Student: The target is a DUF4279 domain-containing protein from Actinomycetes.

Target sequence: MRTAATFRLHGPPAEVTRRLGVRPSTATDSLWCLTSPPSDSELAVHLTRLLDVLEPHRAALWELAEAGHPADWFCLVASHATEHAVELDRRLLGRLLTLPGELLLDVCGDERD

Starting minibinder: PDEFERILAKYGDYFTQEWMQELIQAIRDARERLRSGSPGSGAARRRVERRLARLMRRLRWLAAATDRRFLAA

Structure prediction before any mutation:
């Protein structure tokens, strides 16, 4: 299983960096992203890593969201198996709920062939 | 422009992540194999066509998710 997660925030990345105090891992003209790169870890590991970085900046994240800068938690879940499970426990879900952004899962077969 | 090119023109700037780029490259590779006639047998060609269809479905989902989140204001 191959998993990854990225927190994506719509807005000019220099402005987001200044207001948030966190540099992005990648950015375009209109998108600021902080990514936990693909690995064979469980999805929760990626989300925990991003939460550890972003939680100290909760107030700034909500100010950006309320100012009209939408966000999401875009996750990759890729597997060779026809069926597989993704586990997100209550504590992790509770941490996610304290920050803006919808949780989106891209669940697919492994595209590396 | 075909569907693949239209999606990239409208949403490509949002496809910043490594796995999104891998998907785009896999689509490019499959399109080139079909255009060049690289799979010689009918069964091999149909396999590439099915893979391209699967890859395009995933790209459409990425585009729709991007549109809902960042463009559908």
């Amino acid at each position: 299983m191959r998993t990854a997660a990225t927190f994506r925030l719509h807005g000019p990345p220099a402005e987001v960096t200044r207001r948030l105090g966190v540099r992005p891992s990648t950015a375009t003209d209109s998108l600021w992203c902080l990514t936990s790169p693909p690995s064979d870890s469980e999805l929760a590991v990626h989300l925990t890593r991003l939460l550890d970085v972003l939680e100290p900046h909760r107030a700034a994240l909500w100010e950006l969201a309320e100012a009209g800068h939408p966000a999401d938690w875009f996750c990759l879940v890729a597997s060779h198996a026809t069926e597989h499970a993704v586990e997100l426990d209550r504590r992790l879900l509770g941490r996610l709920l304290t920050l803006p952004g919808e949780l989106l899962l891209d669940v697919c077969g492994d595209e590396r062939d | 422009p075909d569907e693949f090119e239209r999606i990239l023109a409208k949403y490509g700037d949002y496809f910043t992540q490594e796995w999104m780029q891998e998907l785009i490259q896999a689509i490019r590779d499959a399109r080139e194999r079909l255009r060049s006639g690289s799979p010689g047998s009918g069964a091999a060609r149909r396999r590439v066509e099915r893979r391209l269809a699967r890859l395009m479905r995933r790209l459409r989902w990425l585009a729709a998710a991007t549109d809902r989140r960042f463009l559908a204001a």

All structures and binding outcomes here are computational predictions, and none has been measured.

What does T to P at binder position 16 do?

Tutor: It is computed to be favorable, and this mutant becomes the reference, the design to beat. In this loop, threonine only grazes target T26, T28, L31 and C33, whereas proline rests against T26 and T28. Binder D13 also gains a hydrogen bond to target T28. Proline's ring may steady the loop and help place its neighbors.

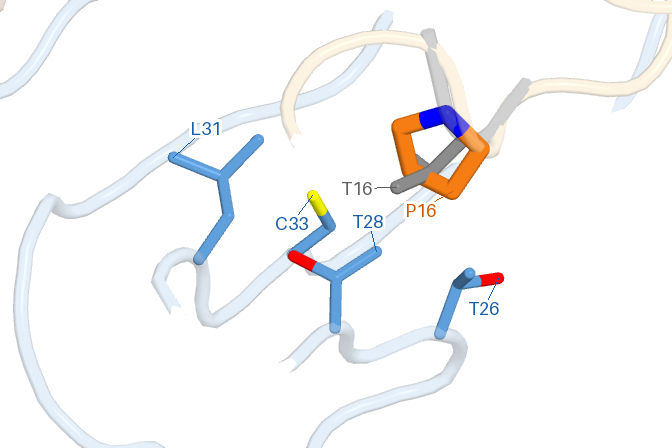
T to P at position 16 near target T26, T28, L31 and C33, with the old side chain gray, the new one orange and target residues blue. Throughout, dashed lines are the polar contacts of just the one model drawn; the text goes by what most predictions agree on, which may be fewer bonds.

Student: And Q to E at position 25?

Tutor: The computed effect is neutral, so the reference stays. Neither side chain at this second-helix position keeps in contact with the target.

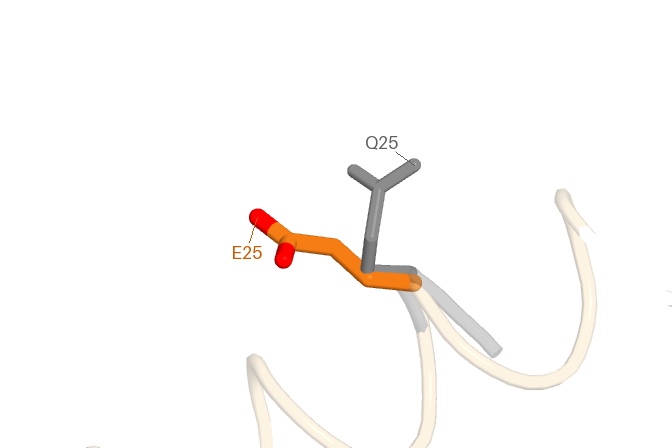
Q to E at position 25, with no target residue close enough to draw.

Student: What about R to Y at position 58?

Tutor: That is computed to be unfavorable. From the third helix, arginine forms a salt bridge with target D106 and lies against C108. Tyrosine touches both and hydrogen-bonds to D106, but probably cannot make up for the missing positive charge.

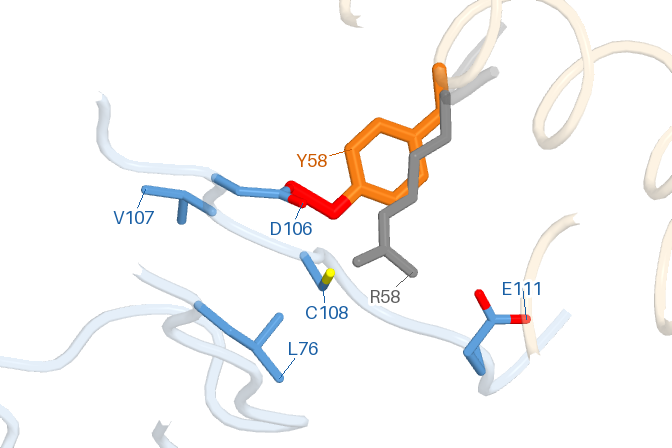
R to Y at position 58, beside target D106 and C108.

Student: How does P to H at position 16 fare?

Tutor: It is computed to be strongly unfavorable. Histidine trades proline's contact with target T26 for C33, keeping T28, while binder E18 and W19 lose packing on target P38 and T6. A larger side chain and a freer backbone may unsettle the neighboring helix.

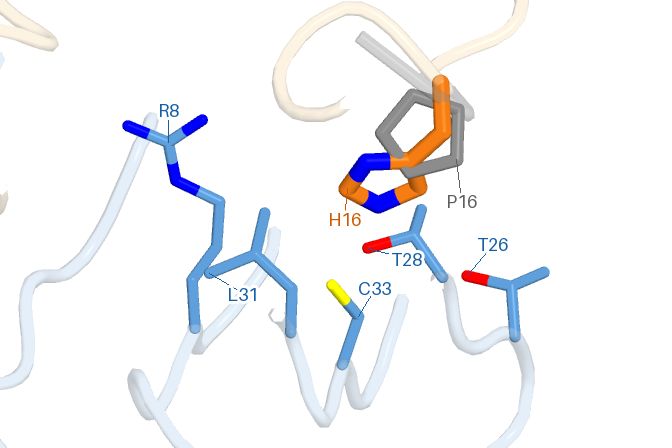
P to H at position 16, with target T26, T28 and C33.

Student: Suppose we change F to H at position 70.

Tutor: The computed result is unfavorable. Phenylalanine, on the third helix, covers target R8, H10, L31, P70 and A71. Histidine gains a hydrogen bond to D72 but lets go of L31 and P70, suggesting that nonpolar coverage matters more here.

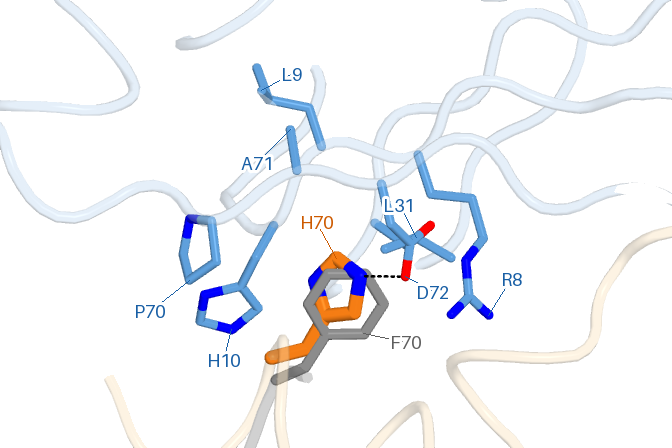
F to H at position 70, among target R8, H10, L31, P70 and D72.

Student: What happens with D to Y at position 13?

Tutor: This mutation is computed to be favorable and is carried forward. Aspartate, on the first helix, hydrogen-bonds to target T28, D29 and S30, but puts its negative charge beside that of D29. Tyrosine keeps just the backbone hydrogen bond and packing with T28. Relieving the repulsion may outweigh the lost bonds, and binder Q17 and W19 also gain contact with target F74.

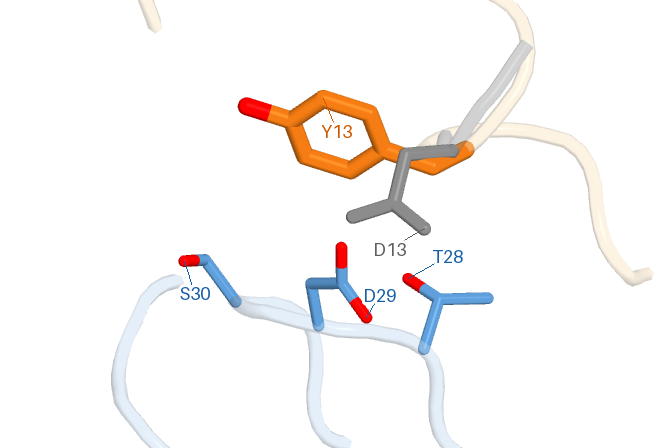
D to Y at position 13, near target T28, D29 and S30.

Student: Consider Q to Y at position 17, E to S at 18, E to R at 22 and L to I at 62.

Tutor: Together they are computed to be strongly unfavorable. Binder Y17 adds a hydrogen bond to target R8, and I62 keeps leucine's contacts. However, both replaced glutamates had salt bridges from the second helix to target R2, and binder R69 loses its bridge to target D72. Those losses could explain it, though no mutation is isolated.

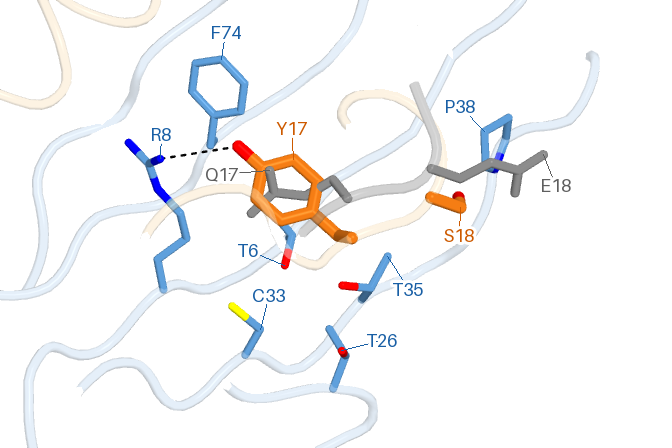
Q to Y at position 17 and E to S at 18, with target T6, R8, P38 and F74.

Student: And F to Y at position 70?

Tutor: It comes out unfavorable in the computation. Tyrosine retains most of phenylalanine's contacts and hydrogen-bonds to target D72 and the backbone of R8, but no longer packs against R8. As with histidine, the new bonds may not repay the cost of taking a polar group out of water.

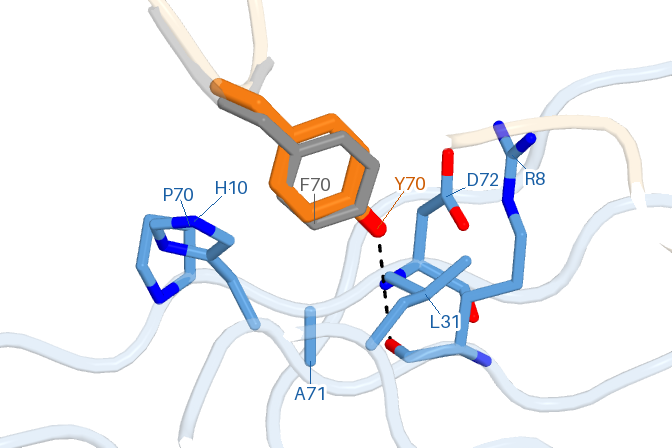
F to Y at position 70, with target R8, H10, P70 and D72.

Student: What about Y to K at position 13, W to H at 19, Q to E at 25 and W to R at 61?

Tutor: This mutant is computed to be favorable and becomes the reference. Tryptophan at 19, on the second helix, spreads over target residues including A4, T6, P38, F74 and L76. Histidine concentrates on F74, C75, L76 and D106, and hydrogen-bonds to D106. Binder K13 holds target T28 as tyrosine did, positions 25 and 61 make no lasting contact before or after, and binder P16 moves onto target T6, R8 and F74. The histidine is a plausible contributor, but the credit belongs to the set.

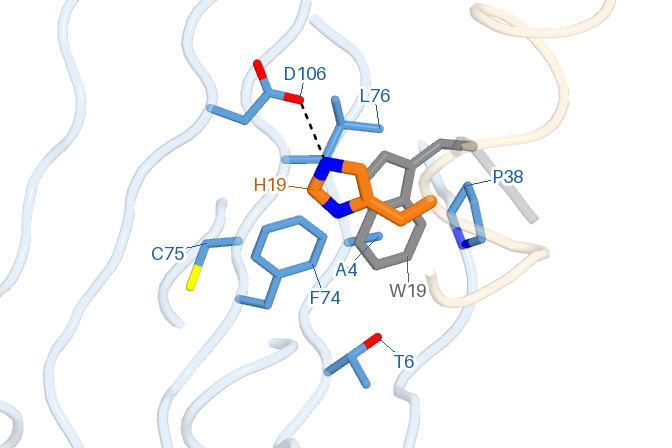
W to H at position 19, among target T6, F74, L76 and D106.

Student: How about E to T at position 18?

Tutor: That change is computed to be unfavorable. In this reference, glutamate lies against target T35 and P38. Threonine, perhaps too short, keeps hold of neither, and binder P16 slips back toward target T26 and T28.

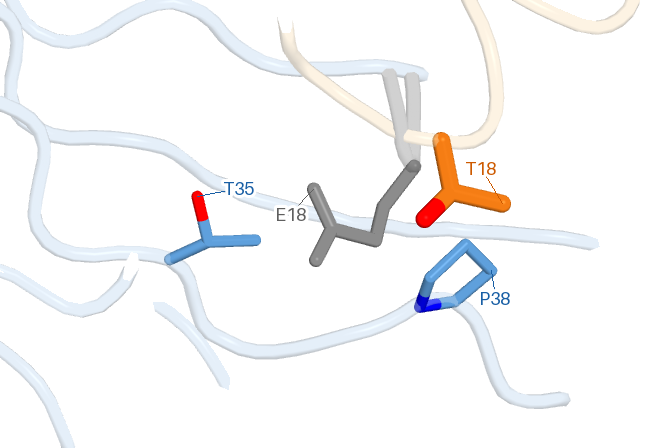
E to T at position 18, near target T35 and P38.

Student: What does H to R at position 19 give?

Tutor: A strongly unfavorable computed outcome. No reliable bound arrangement emerges, so arginine's contacts are unknown. It might look a good partner for target D106, but the site histidine occupies beside target F74 and L76 may prefer a ring to a long, charged chain.

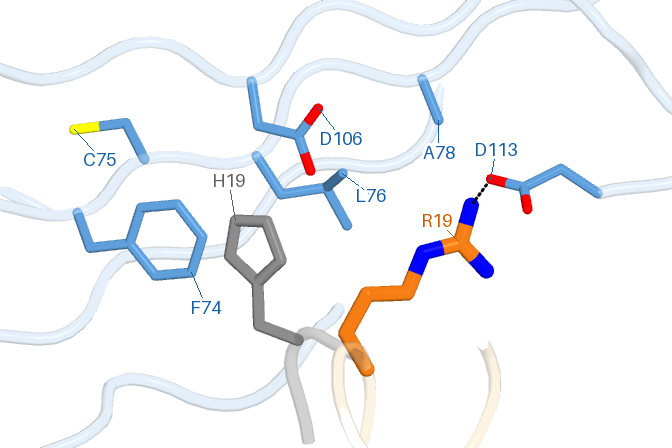
H to R at position 19, with target F74, L76 and D106.

Student: Take L to F at position 55, R to W at 58, L to I at 62 and R to F at 69.

Tutor: The combination is computed to be highly unfavorable, and the binder cannot be placed with confidence. These third-helix mutations remove salt bridges to target D106 and D72 and alter residues touching E111 and F74. Aromatic rings probably suit this acidic stretch poorly, but their separate effects are unknown.

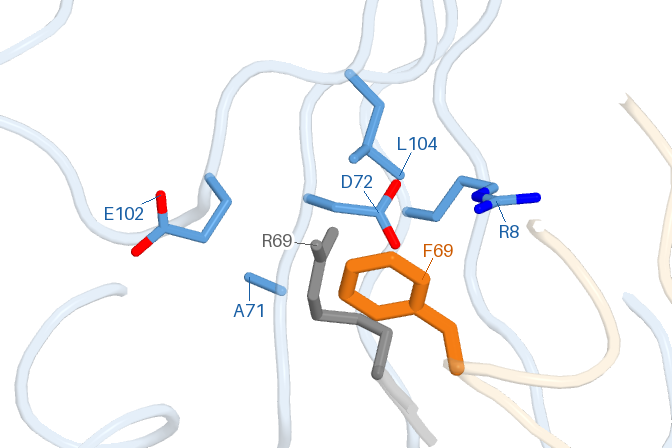
R to F at position 69, near target D72, E102 and L104.

Student: And K to H at position 13, E to L at 22, A to E at 65 and F to Y at 70?

Tutor: This set is computed to be very unfavorable. Binder H13 keeps lysine's contacts and E65 packs against target L104, which alanine only brushed. L22 gives up the salt bridge to target R2, while Y70 swaps packing on target R8 for a hydrogen bond to D72. That tyrosine was already unfavorable alone, but the blame here cannot be divided.

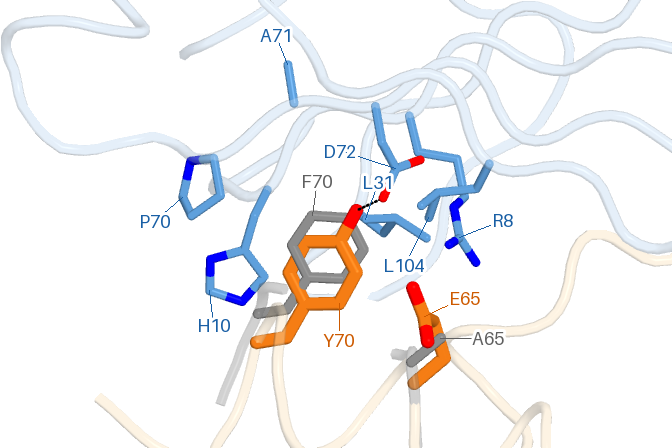
F to Y at position 70 and A to E at 65, with target R8, D72 and L104.

Student: What about F to V at position 70?

Tutor: It is computed to be strongly unfavorable. Valine loses phenylalanine's hold on target R8, H10, L31 and P70, and the binder shifts. Being nonpolar is apparently not enough without the ring's size and reach.

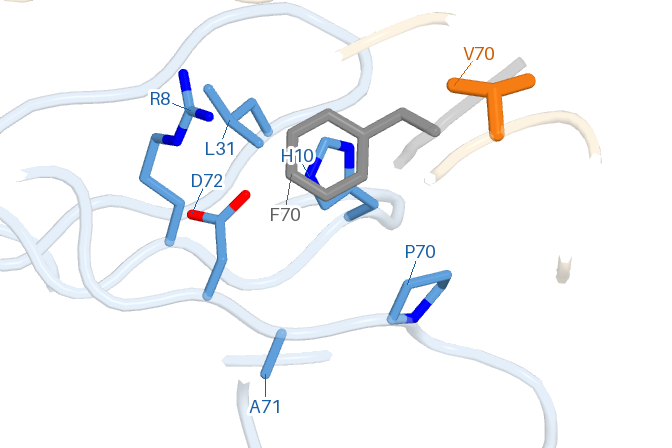
F to V at position 70, with target R8, H10, L31 and P70.

Student: And L to F at position 62?

Tutor: The computed effect is large and unfavorable. Leucine sits against target F74 and D106, and phenylalanine keeps both while adding L104. Those contacts don't explain the result. Crowding is possible, since binder P16 leaves target T6, R8 and F74, although that also happens in other mutants.

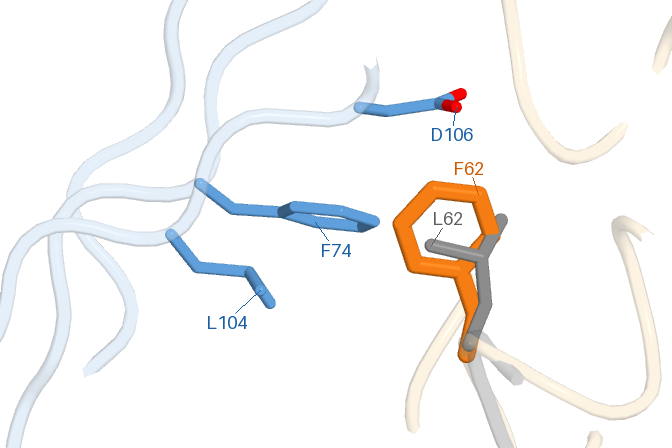
L to F at position 62, beside target F74, L104 and D106.

Student: How does E to Q at position 22 turn out?

Tutor: This is computed to be unfavorable. Glutamine reduces the salt bridge with target R2 to a hydrogen bond and loses contact with R112. The two side chains are similar in shape, so the negative charge seems useful, even with target D110 nearby.

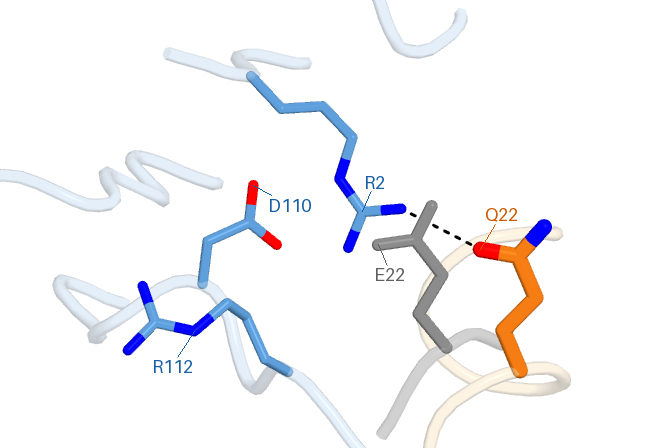
E to Q at position 22, near target R2, D110 and R112.

Student: What about E to D at position 18, R to E at 58, R to E at 69 and F to H at 70?

Tutor: Jointly they are computed to be strongly unfavorable, with no trustworthy bound structure. Glutamates replace the arginines that paired with target D106 and D72, so repulsion is likely. The shorter side chain at 18 and the polar ring at 70 may contribute too.

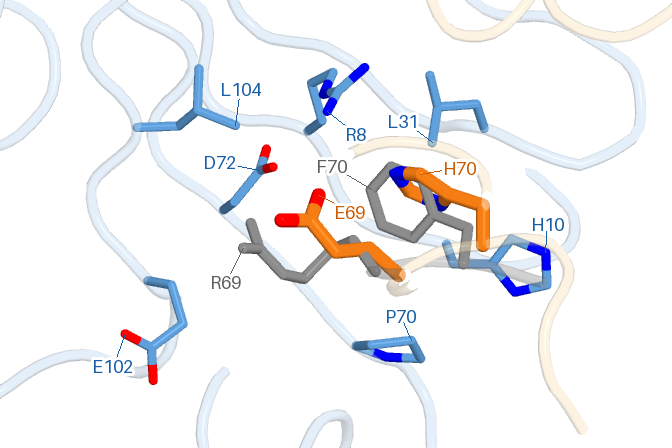
F to H at position 70 and R to E at 69, overlaid on the reference pose, with target R8, H10, D72 and E102.

Student: And R to Q at position 58?

Tutor: It is computed to be markedly unfavorable. Glutamine hydrogen-bonds to target D106 but loses arginine's salt bridge and its contact with C108. As with tyrosine, a neutral hydrogen bond appears to be a poor substitute for the charge pair.

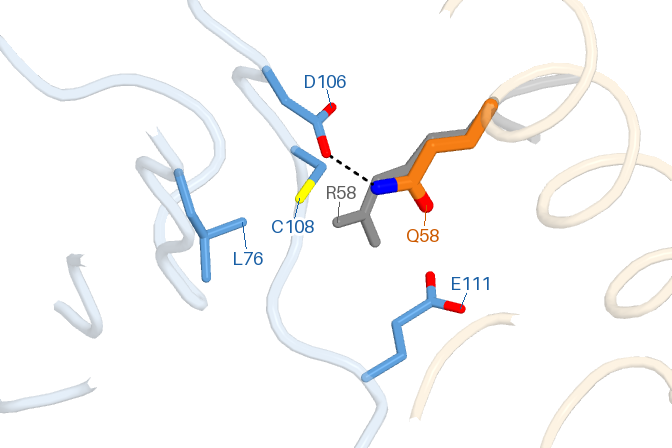
R to Q at position 58, beside target D106 and C108.

Student: Which design is best overall?

Tutor: The current reference, computed to be far more favorable than the start. It carries D to K at position 13, T to P at 16, W to H at 19, Q to E at 25 and W to R at 61.

Final sequence: PDEFERILAKYGKYFPQEHMQELIEAIRDARERLRSGSPGSGAARRRVERRLARLMRRLRRLAAATDRRFLAA

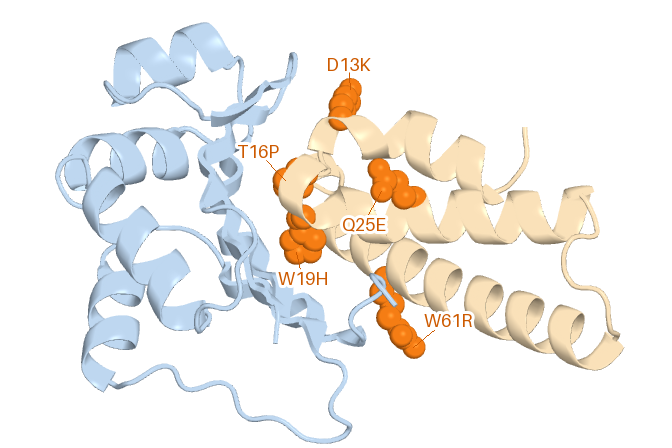
The whole final complex, with the target pale blue, the binder pale orange and side chains that differ from the start as orange spheres.

Student: So what does this target want from a binder?

Tutor: The predictions favor close packing across its strands, flanked by complementary charges. For packing, they favor phenylalanine at binder position 70 against target R8, H10, L31 and P70, with proline at 16 and leucine at 62 by target F74. Histidine at 19 touches F74 and hydrogen-bonds to target D106, though it arrived with other mutations. Glutamate at 18 reaches target T35 and P38.

For charge, they favor arginine at 58 facing target D106 and glutamate at 22 facing target R2. Binder R69 pairs with target D72, and binder R51 and R54 with target E111, but none of those three is tested alone. Position 13 bonds to target T28 through its backbone and seems better without a negative charge, while 25 appears indifferent.

They disfavor polar rings or valine at 70, histidine at 16, threonine at 18, arginine at 19, phenylalanine at 62, and trading the salt bridges at 22 and 58 for neutral hydrogen bonds.